Student: What surface does this minibinder cover?

Tutor: A mostly helical patch on the bacterial lactose/cellobiose-specific IIA subunit of the phosphotransferase system. Methionines and valines form its hydrophobic middle, with charged and polar residues around the rim, and two binder helices lie across it. Every structure and binding effect discussed here is computed rather than measured.

Student: The target sequence is: MDIEMIVMKLVVCGGNARSSAIEALRSAKNGDFKHADERMEDAEKTIQEAHEVQTEMIQNELNGEKVEVGLLMVHAQDHLMNAMTVMDLCKEMIDILKKNNSR

And the starting binder is: STPEERDIAFLLEFLQRVLEKKAPRMSAKGLEALIEIGEQLVQFAKTDGTPEQVRQAKGLLAEAQELYRQHRAAAA

Predicted starting complex, target first:
Amino acid sequence: MDIEMIVMKLVVCGGNARSSAIEALRSAKNGDFKHADERMEDAEKTIQEAHEVQTEMIQNELNGEKVEVGLLMVHAQDHLMNAMTVMDLCKEMIDILKKNNSR
Amino acid sequence: STPEERDIAFLLEFLQRVLEKKAPRMSAKGLEALIEIGEQLVQFAKTDGTPEQVRQAKGLLAEAQELYRQHRAAAA
């Protein structure tokens, strides 16, 4: 997969994962914790796809192939890191909502 | 526009450029990866985009699928 394809893959995976995590939180706010868990699982699967692409890039670099890092790749990494942060926060907020709902 | 709509707009422009400039010379495996990205973009647009962005994403996916079919036919 060339650099432009990798950029697109990371951005689209980040977008879909972030969207799923926010949907999960919205479902939990409405008391639908089953739907919330399903959407968070979708987010985790999507992030795993992005990690597989990153693992391939790291393996190529370890085998001596240089990976060009430009502004587009930095932008793509920012989207992925943002999605992971949003997922972490959504997980914590859902846990809080579940705990309050069980009382 | 929302941040998600701006991300989708970025992906639509970038995918269109790749289809115009690189996809005609891509391998079958490269076109398969492009189709997968297109499918994920349609999903992203359906969830967080506008109806126009969904139509655009589906159009670009169809273009990638057609290039793939043409590539496979030429290789036969």
């Amino acid at each position: 997969m060339d650099i432009e394809m990798i950029v697109m893959k990371l951005v689209v995976c980040g977008g879909n994962a972030r969207s799923s995590a926010i949907e999960a939180l919205r479902s939990a706010k409405n008391g639908d914790f089953k739907h919330a868990d399903e959407r968070m699982e979708d987010a985790e699967k999507t992030i795993q796809e992005a990690h597989e692409v990153q693992t391939e890039m790291i393996q190529n670099e370890l085998n001596g192939e240089k990976v060009e890092v430009g502004l587009l790749m930095v932008h793509a990494q920012d989207h992925l890191m943002n999605a992971m942060t949003v997922m972490d926060l959504c997980k914590e907020m859902i846990d809080i909502l579940k705990k309050n709902n069980s009382r | 526009s929302t941040p998600e709509e701006r991300d989708i707009a970025f992906l639509l422009e970038f995918l269109q450029r790749v289809l115009e400039k690189k996809a005609p010379r891509m391998s079958a495996k490269g076109l398969e990866a492009l189709i997968e990205i297109g499918e994920q973009l349609v999903q992203f647009a359906k969830t967080d985009g506008t109806p126009e962005q969904v139509r655009q994403a589906k159009g670009l996916l169809a273009e990638a699928q057609e290039l793939y079919r043409q590539h496979r036919a030429a290789a036969a």

Each trial is compared with the template, the best design so far. What happens with Leu34→Met in the binder?

Tutor: It ranks far lower. Leu34, in the second helix, rests against target Met5, and with methionine the binder has no reliable predicted placement. A more flexible chain may fill that space less well, though no new contacts are available to check this.

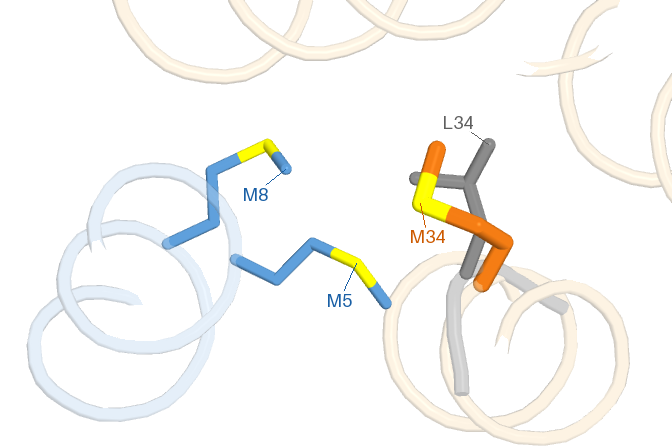
Leu34→Met near target Met5 and Met8, with the old side chain gray, the new one orange and target residues blue. In every panel, a dashed line is a polar contact in that particular model; some don't hold up in repeat predictions, and the text doesn't count them.

Student: What about Asp7→Tyr?

Tutor: That swap is expected to reduce affinity sharply. Asp7, in the first helix, lies against target His79 and hydrogen-bonds to it. The variant's position is uncertain, but a bulky neutral ring is plausibly a poor substitute for a small carboxylate beside histidine.

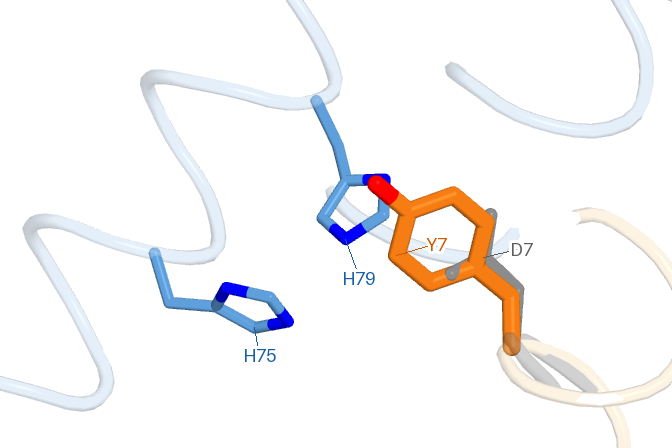
Asp7→Tyr laid onto the template's pose, beside target His75 and His79.

Student: And Leu34→Glu?

Tutor: It ranks far below the template. Leucine's contact with target Met5 gives way to no dependable arrangement. Putting a charge against a hydrophobic side chain is probably costly, because glutamate must shed water to sit there.

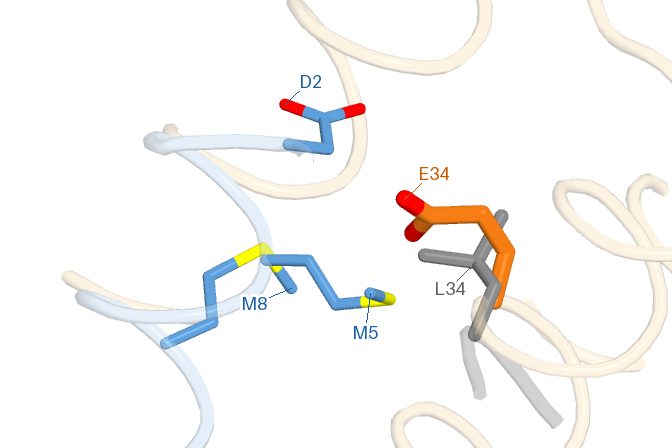
Leu34→Glu with target Asp2, Met5 and Met8.

Student: How does Phe44→Val fare?

Tutor: Predicted affinity falls steeply. Phe44, in the second helix, covers target Val12, Gly15 and Asn16, with a backbone hydrogen bond to Asn16. The variant cannot be placed with confidence. Glycine leaves room on a helix surface, and valine may be too short to reach into it.

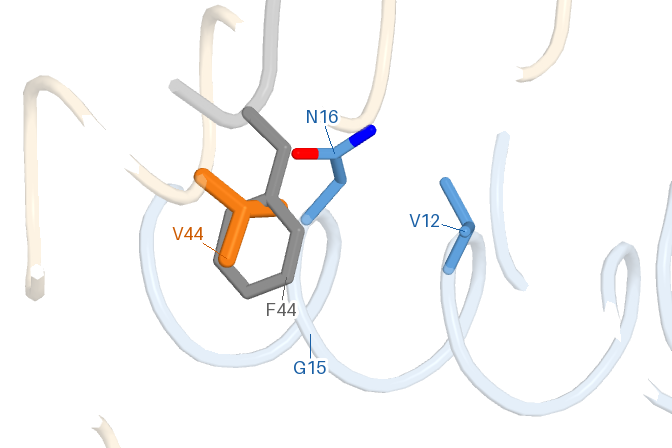
Phe44→Val opposite target Val12, Gly15 and Asn16.

Student: Suppose Asp7→Asn, Glu36→Gly, Ile37→Ala and Phe44→Tyr come together?

Tutor: The combination ranks far lower. In the template, Asp7 bonds to target His79, Glu36 forms a salt bridge with target Lys9, Ile37 touches target Met5, Met8 and Lys9, and Phe44 covers the area around target Gly15. No convincing complex emerges for the variant. Lost charges, less packing and a helix-loosening glycine could all contribute, so no single swap takes the blame.

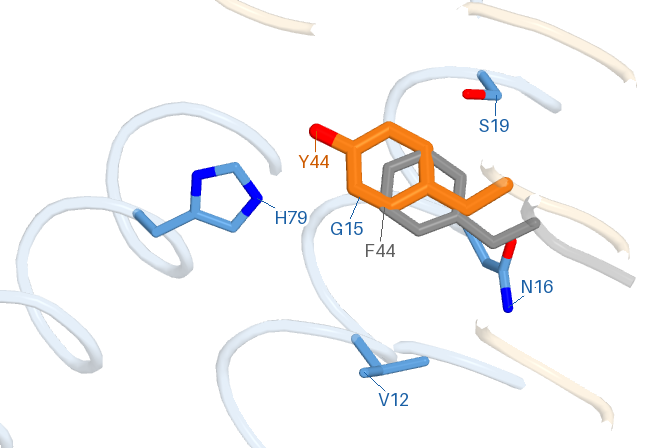
Phe44→Tyr with target Val12, Gly15, Asn16, Ser19 and His79.

Student: What does Leu11→Tyr do?

Tutor: It is expected to reduce affinity greatly. From the first helix, Leu11 nestles among target Met8, Val11 and Val12. Tyrosine leaves the binding geometry unresolved, perhaps because its ring and hydroxyl are too large and polar for that spot.

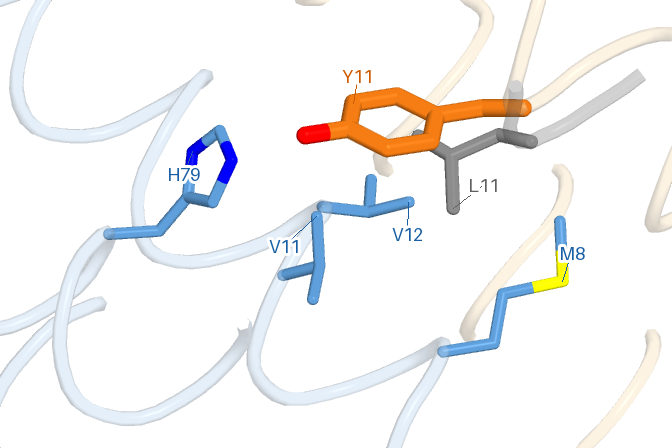
Leu11→Tyr among target Met8, Val11, Val12 and His79.

Student: And Leu34→Val?

Tutor: This ranks far lower too. The model gives no trustworthy placement, so the contact with target Met5 cannot be followed. With methionine, glutamate and valine all faring badly, I infer that leucine's reach and shape matter as well as its hydrophobicity.

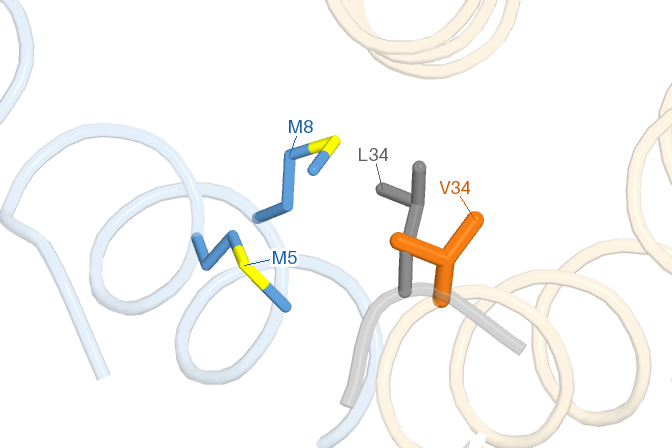
Leu34→Val beside target Met5 and Met8.

Student: What comes of Lys22→Tyr?

Tutor: A large drop in expected affinity. Lys22, in the first helix, forms salt bridges with target Asp2 and Glu4. Where the variant sits is unclear, but a neutral ring cannot supply the positive charge that this acidic edge seems to favor.

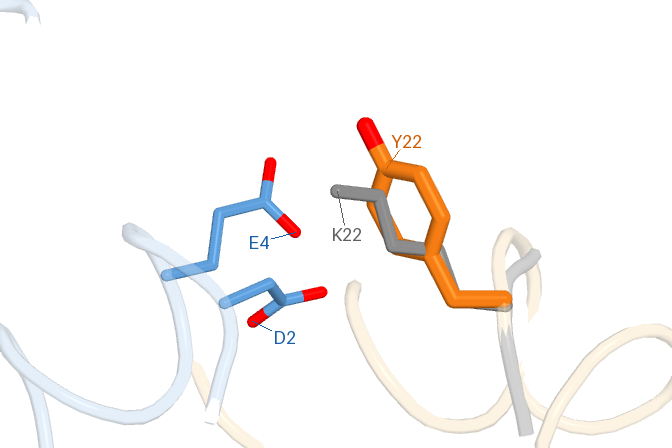
Lys22→Tyr laid onto the template's pose, near target Asp2 and Glu4.

Student: How about Gln40→Met?

Tutor: The design ranks much lower. Gln40, in the second helix, hydrogen-bonds to target Lys9 and Glu49, leans on target Val12 and has a backbone hydrogen bond with target Asn16. The variant has no settled placement. Methionine is similar in size but lacks the amide, so it probably leaves the charged partners unsatisfied.

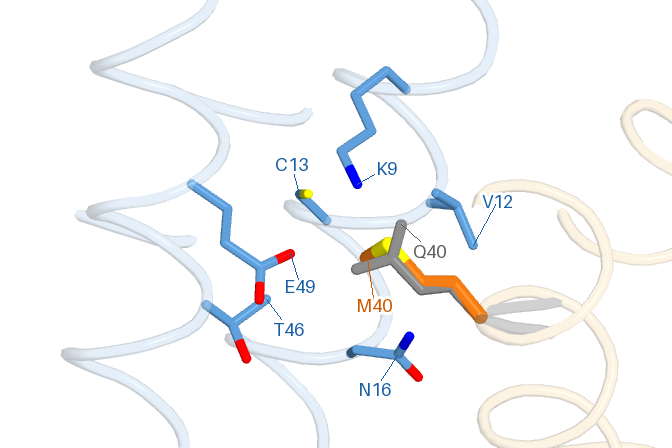
Gln40→Met laid onto the template's pose, with target Lys9, Val12, Asn16 and Glu49.

Student: And Ile37→Trp?

Tutor: Tryptophan is expected to reduce affinity substantially. Ile37 fits against target Met5, Met8 and Lys9, whereas the variant yields no credible fit. The large double ring may hold the helices apart. The starting design remains the template.

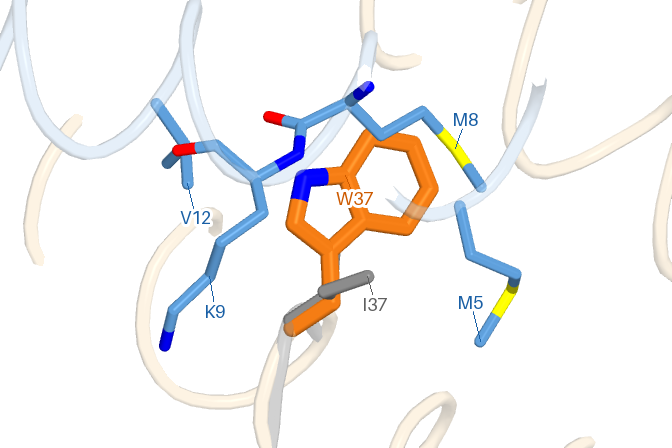
Ile37→Trp laid onto the template's pose, with target Met5, Met8, Lys9 and Val12.

Student: What happens with Leu15→Phe?

Tutor: It ranks far higher and becomes the template. Both side chains reach from the first helix to target Met8, so the contacts alone do not explain the gain. Aromatic rings often pair well with methionine, and this one may cover it more fully or steady the binder's own helices.

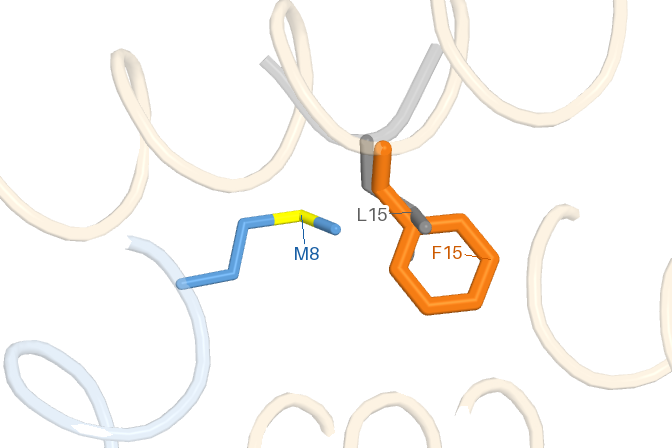
Leu15→Phe beside target Met8.

Student: With Phe15 in place, what about Phe14→Leu?

Tutor: That is expected to enhance affinity, and it is carried forward. In the first helix, Phe14 touches target Glu4, Met8 and Leu72. Leucine keeps the first two and trades Leu72 for target Val7. A smaller side chain may settle more easily next to the new ring at binder position 15.

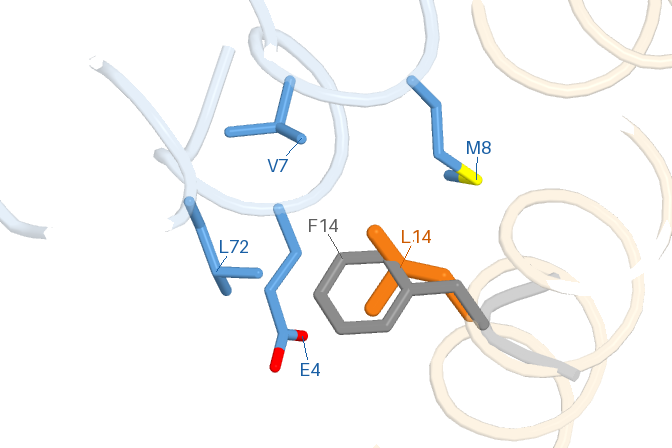
Phe14→Leu with target Glu4, Val7, Met8 and Leu72.

Student: How do Arg17→Glu, Val18→Ala, Lys22→Ala and Phe44→Tyr fare together?

Tutor: They rank far lower. In the template, Arg17 forms a salt bridge with target Glu4, and Lys22 with target Asp2 and Glu4. Neither replacement holds a lasting contact. Val18 rests on target Glu4 and Met8, while alanine only grazes Met8. Elsewhere, Asp7 stops packing against target His79, and Leu14 against target Glu4. Tyr44 keeps the contacts of Phe44, which suggests that the trouble lies among the first-helix swaps.

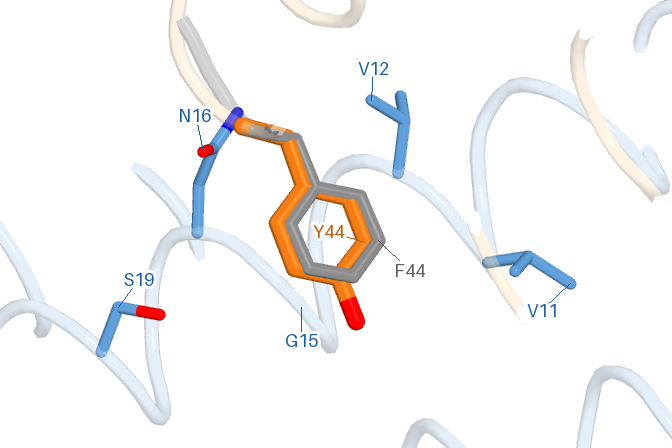
Phe44→Tyr with target Val11, Val12, Gly15, Asn16 and Ser19.

Student: And Phe44→Tyr alone?

Tutor: Predicted affinity is essentially unchanged, so the template keeps Phe44. Tyrosine preserves the packing on target Val12 and Gly15 and the backbone hydrogen bond to target Asn16, and it also leans on Asn16. Either ring seems to serve. This points to the other three swaps in the previous trial, without separating them.

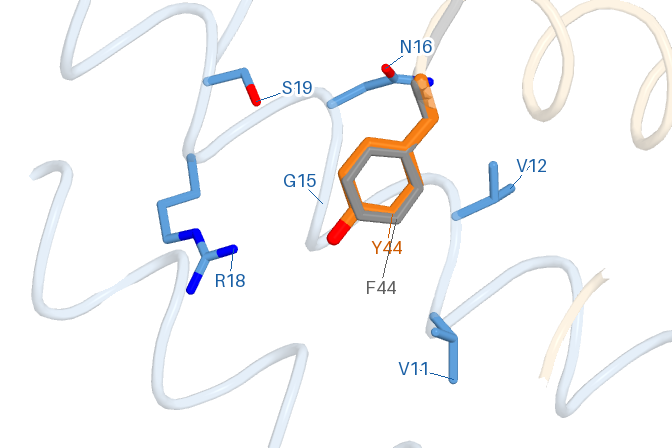
Phe44→Tyr with target Val12, Gly15, Asn16, Arg18 and Ser19.

Student: What does Gln40→Ala do?

Tutor: It ranks lower, and Gln40 stays. Alanine retains the contact with target Val12 and the backbone bond with target Asn16, but loses the hydrogen bonds to target Lys9 and Glu49. Binder Glu36 also loses its salt bridge to Lys9, along with its close approach to the like-charged Glu49. As with methionine, the missing amide is the likely cause.

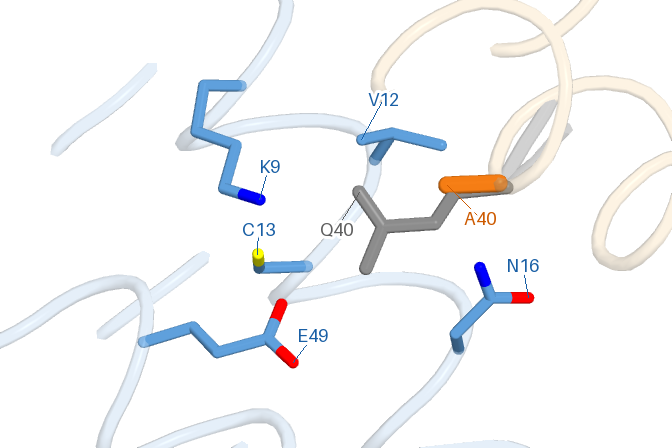
Gln40→Ala with target Lys9, Val12, Asn16 and Glu49.

Student: What about Phe10→Met, Ala33→Lys, Glu36→Asn and Thr47→Asn together?

Tutor: The set is expected to enhance affinity, and all four enter the template. In the first helix, Phe10 touches target Val7 and Leu72, while methionine reaches target Val11, Leu72 and His75. In the second, residue 33 only brushes target Met1 and Met5, before and after. Asn36 replaces the salt bridge to target Lys9 with a hydrogen bond and removes a negative charge near target Glu49. Asn47 lies against target Ser19 and hydrogen-bonds to it, where threonine scarcely reaches. Meanwhile, binder Asp48 loses its bond to Ser19, and binder Leu41 gains contact with target Val12. Less repulsion and a closer fit may both help, but no swap can be credited individually.

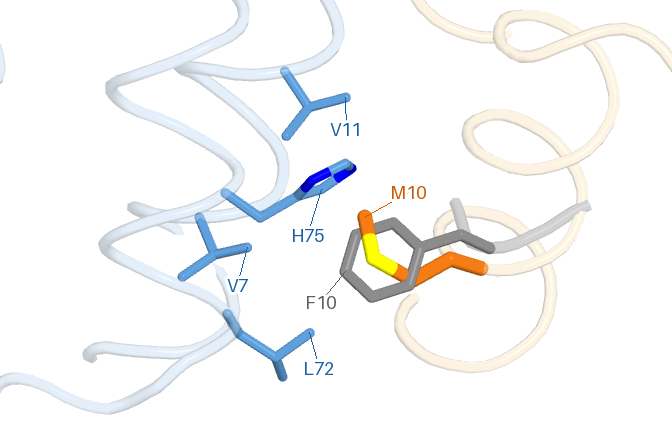
Phe10→Met with target Val7, Val11, Leu72 and His75.

Student: Which design is best overall?

Tutor: The one carrying Phe10→Met, Phe14→Leu, Leu15→Phe, Ala33→Lys, Glu36→Asn and Thr47→Asn. It ranks far higher than the start, and its interface is predicted with confidence.

Its sequence is: STPEERDIAMLLELFQRVLEKKAPRMSAKGLEKLINIGEQLVQFAKNDGTPEQVRQAKGLLAEAQELYRQHRAAAA

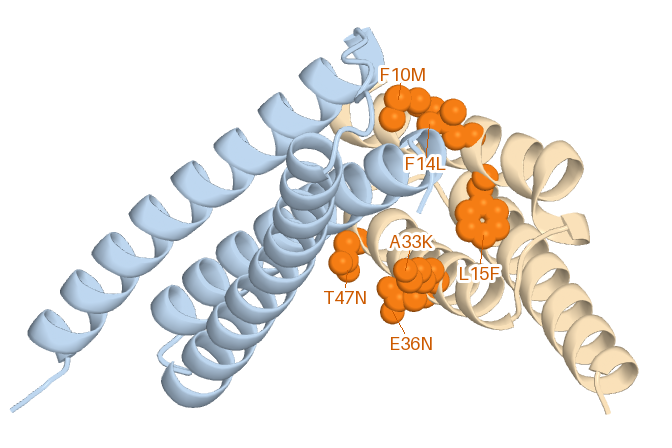
The whole final complex, with the target pale blue, the binder pale orange and side chains that differ from the start as orange spheres.

Student: So what does this target want from a binder?

Tutor: The predictions favor closely fitted hydrophobic side chains over target Met5, Met8, Val11 and Val12. On the binder, that means Leu11, Leu14, Val18, Ile37 and Phe15, the last giving the largest gain from a single swap. Leucine is also preferred at 34, although it is not among the final contacts. Position 44 suits an aromatic ring over target Gly15, either phenylalanine or tyrosine.

Around the rim, they favor matched polar groups: positive Arg17 and Lys22 by the target's acidic Asp2 and Glu4, small Asp7 by target His75 and His79, and the Gln40 amide between target Lys9 and Glu49. Binder Met10, Asn36 and Asn47 are supported only as part of a group.

They disfavor bulky rings at binder positions 7, 11 and 37, a small side chain at 44, losing the amide at 40, and removing positive charge opposite the target's acidic edge.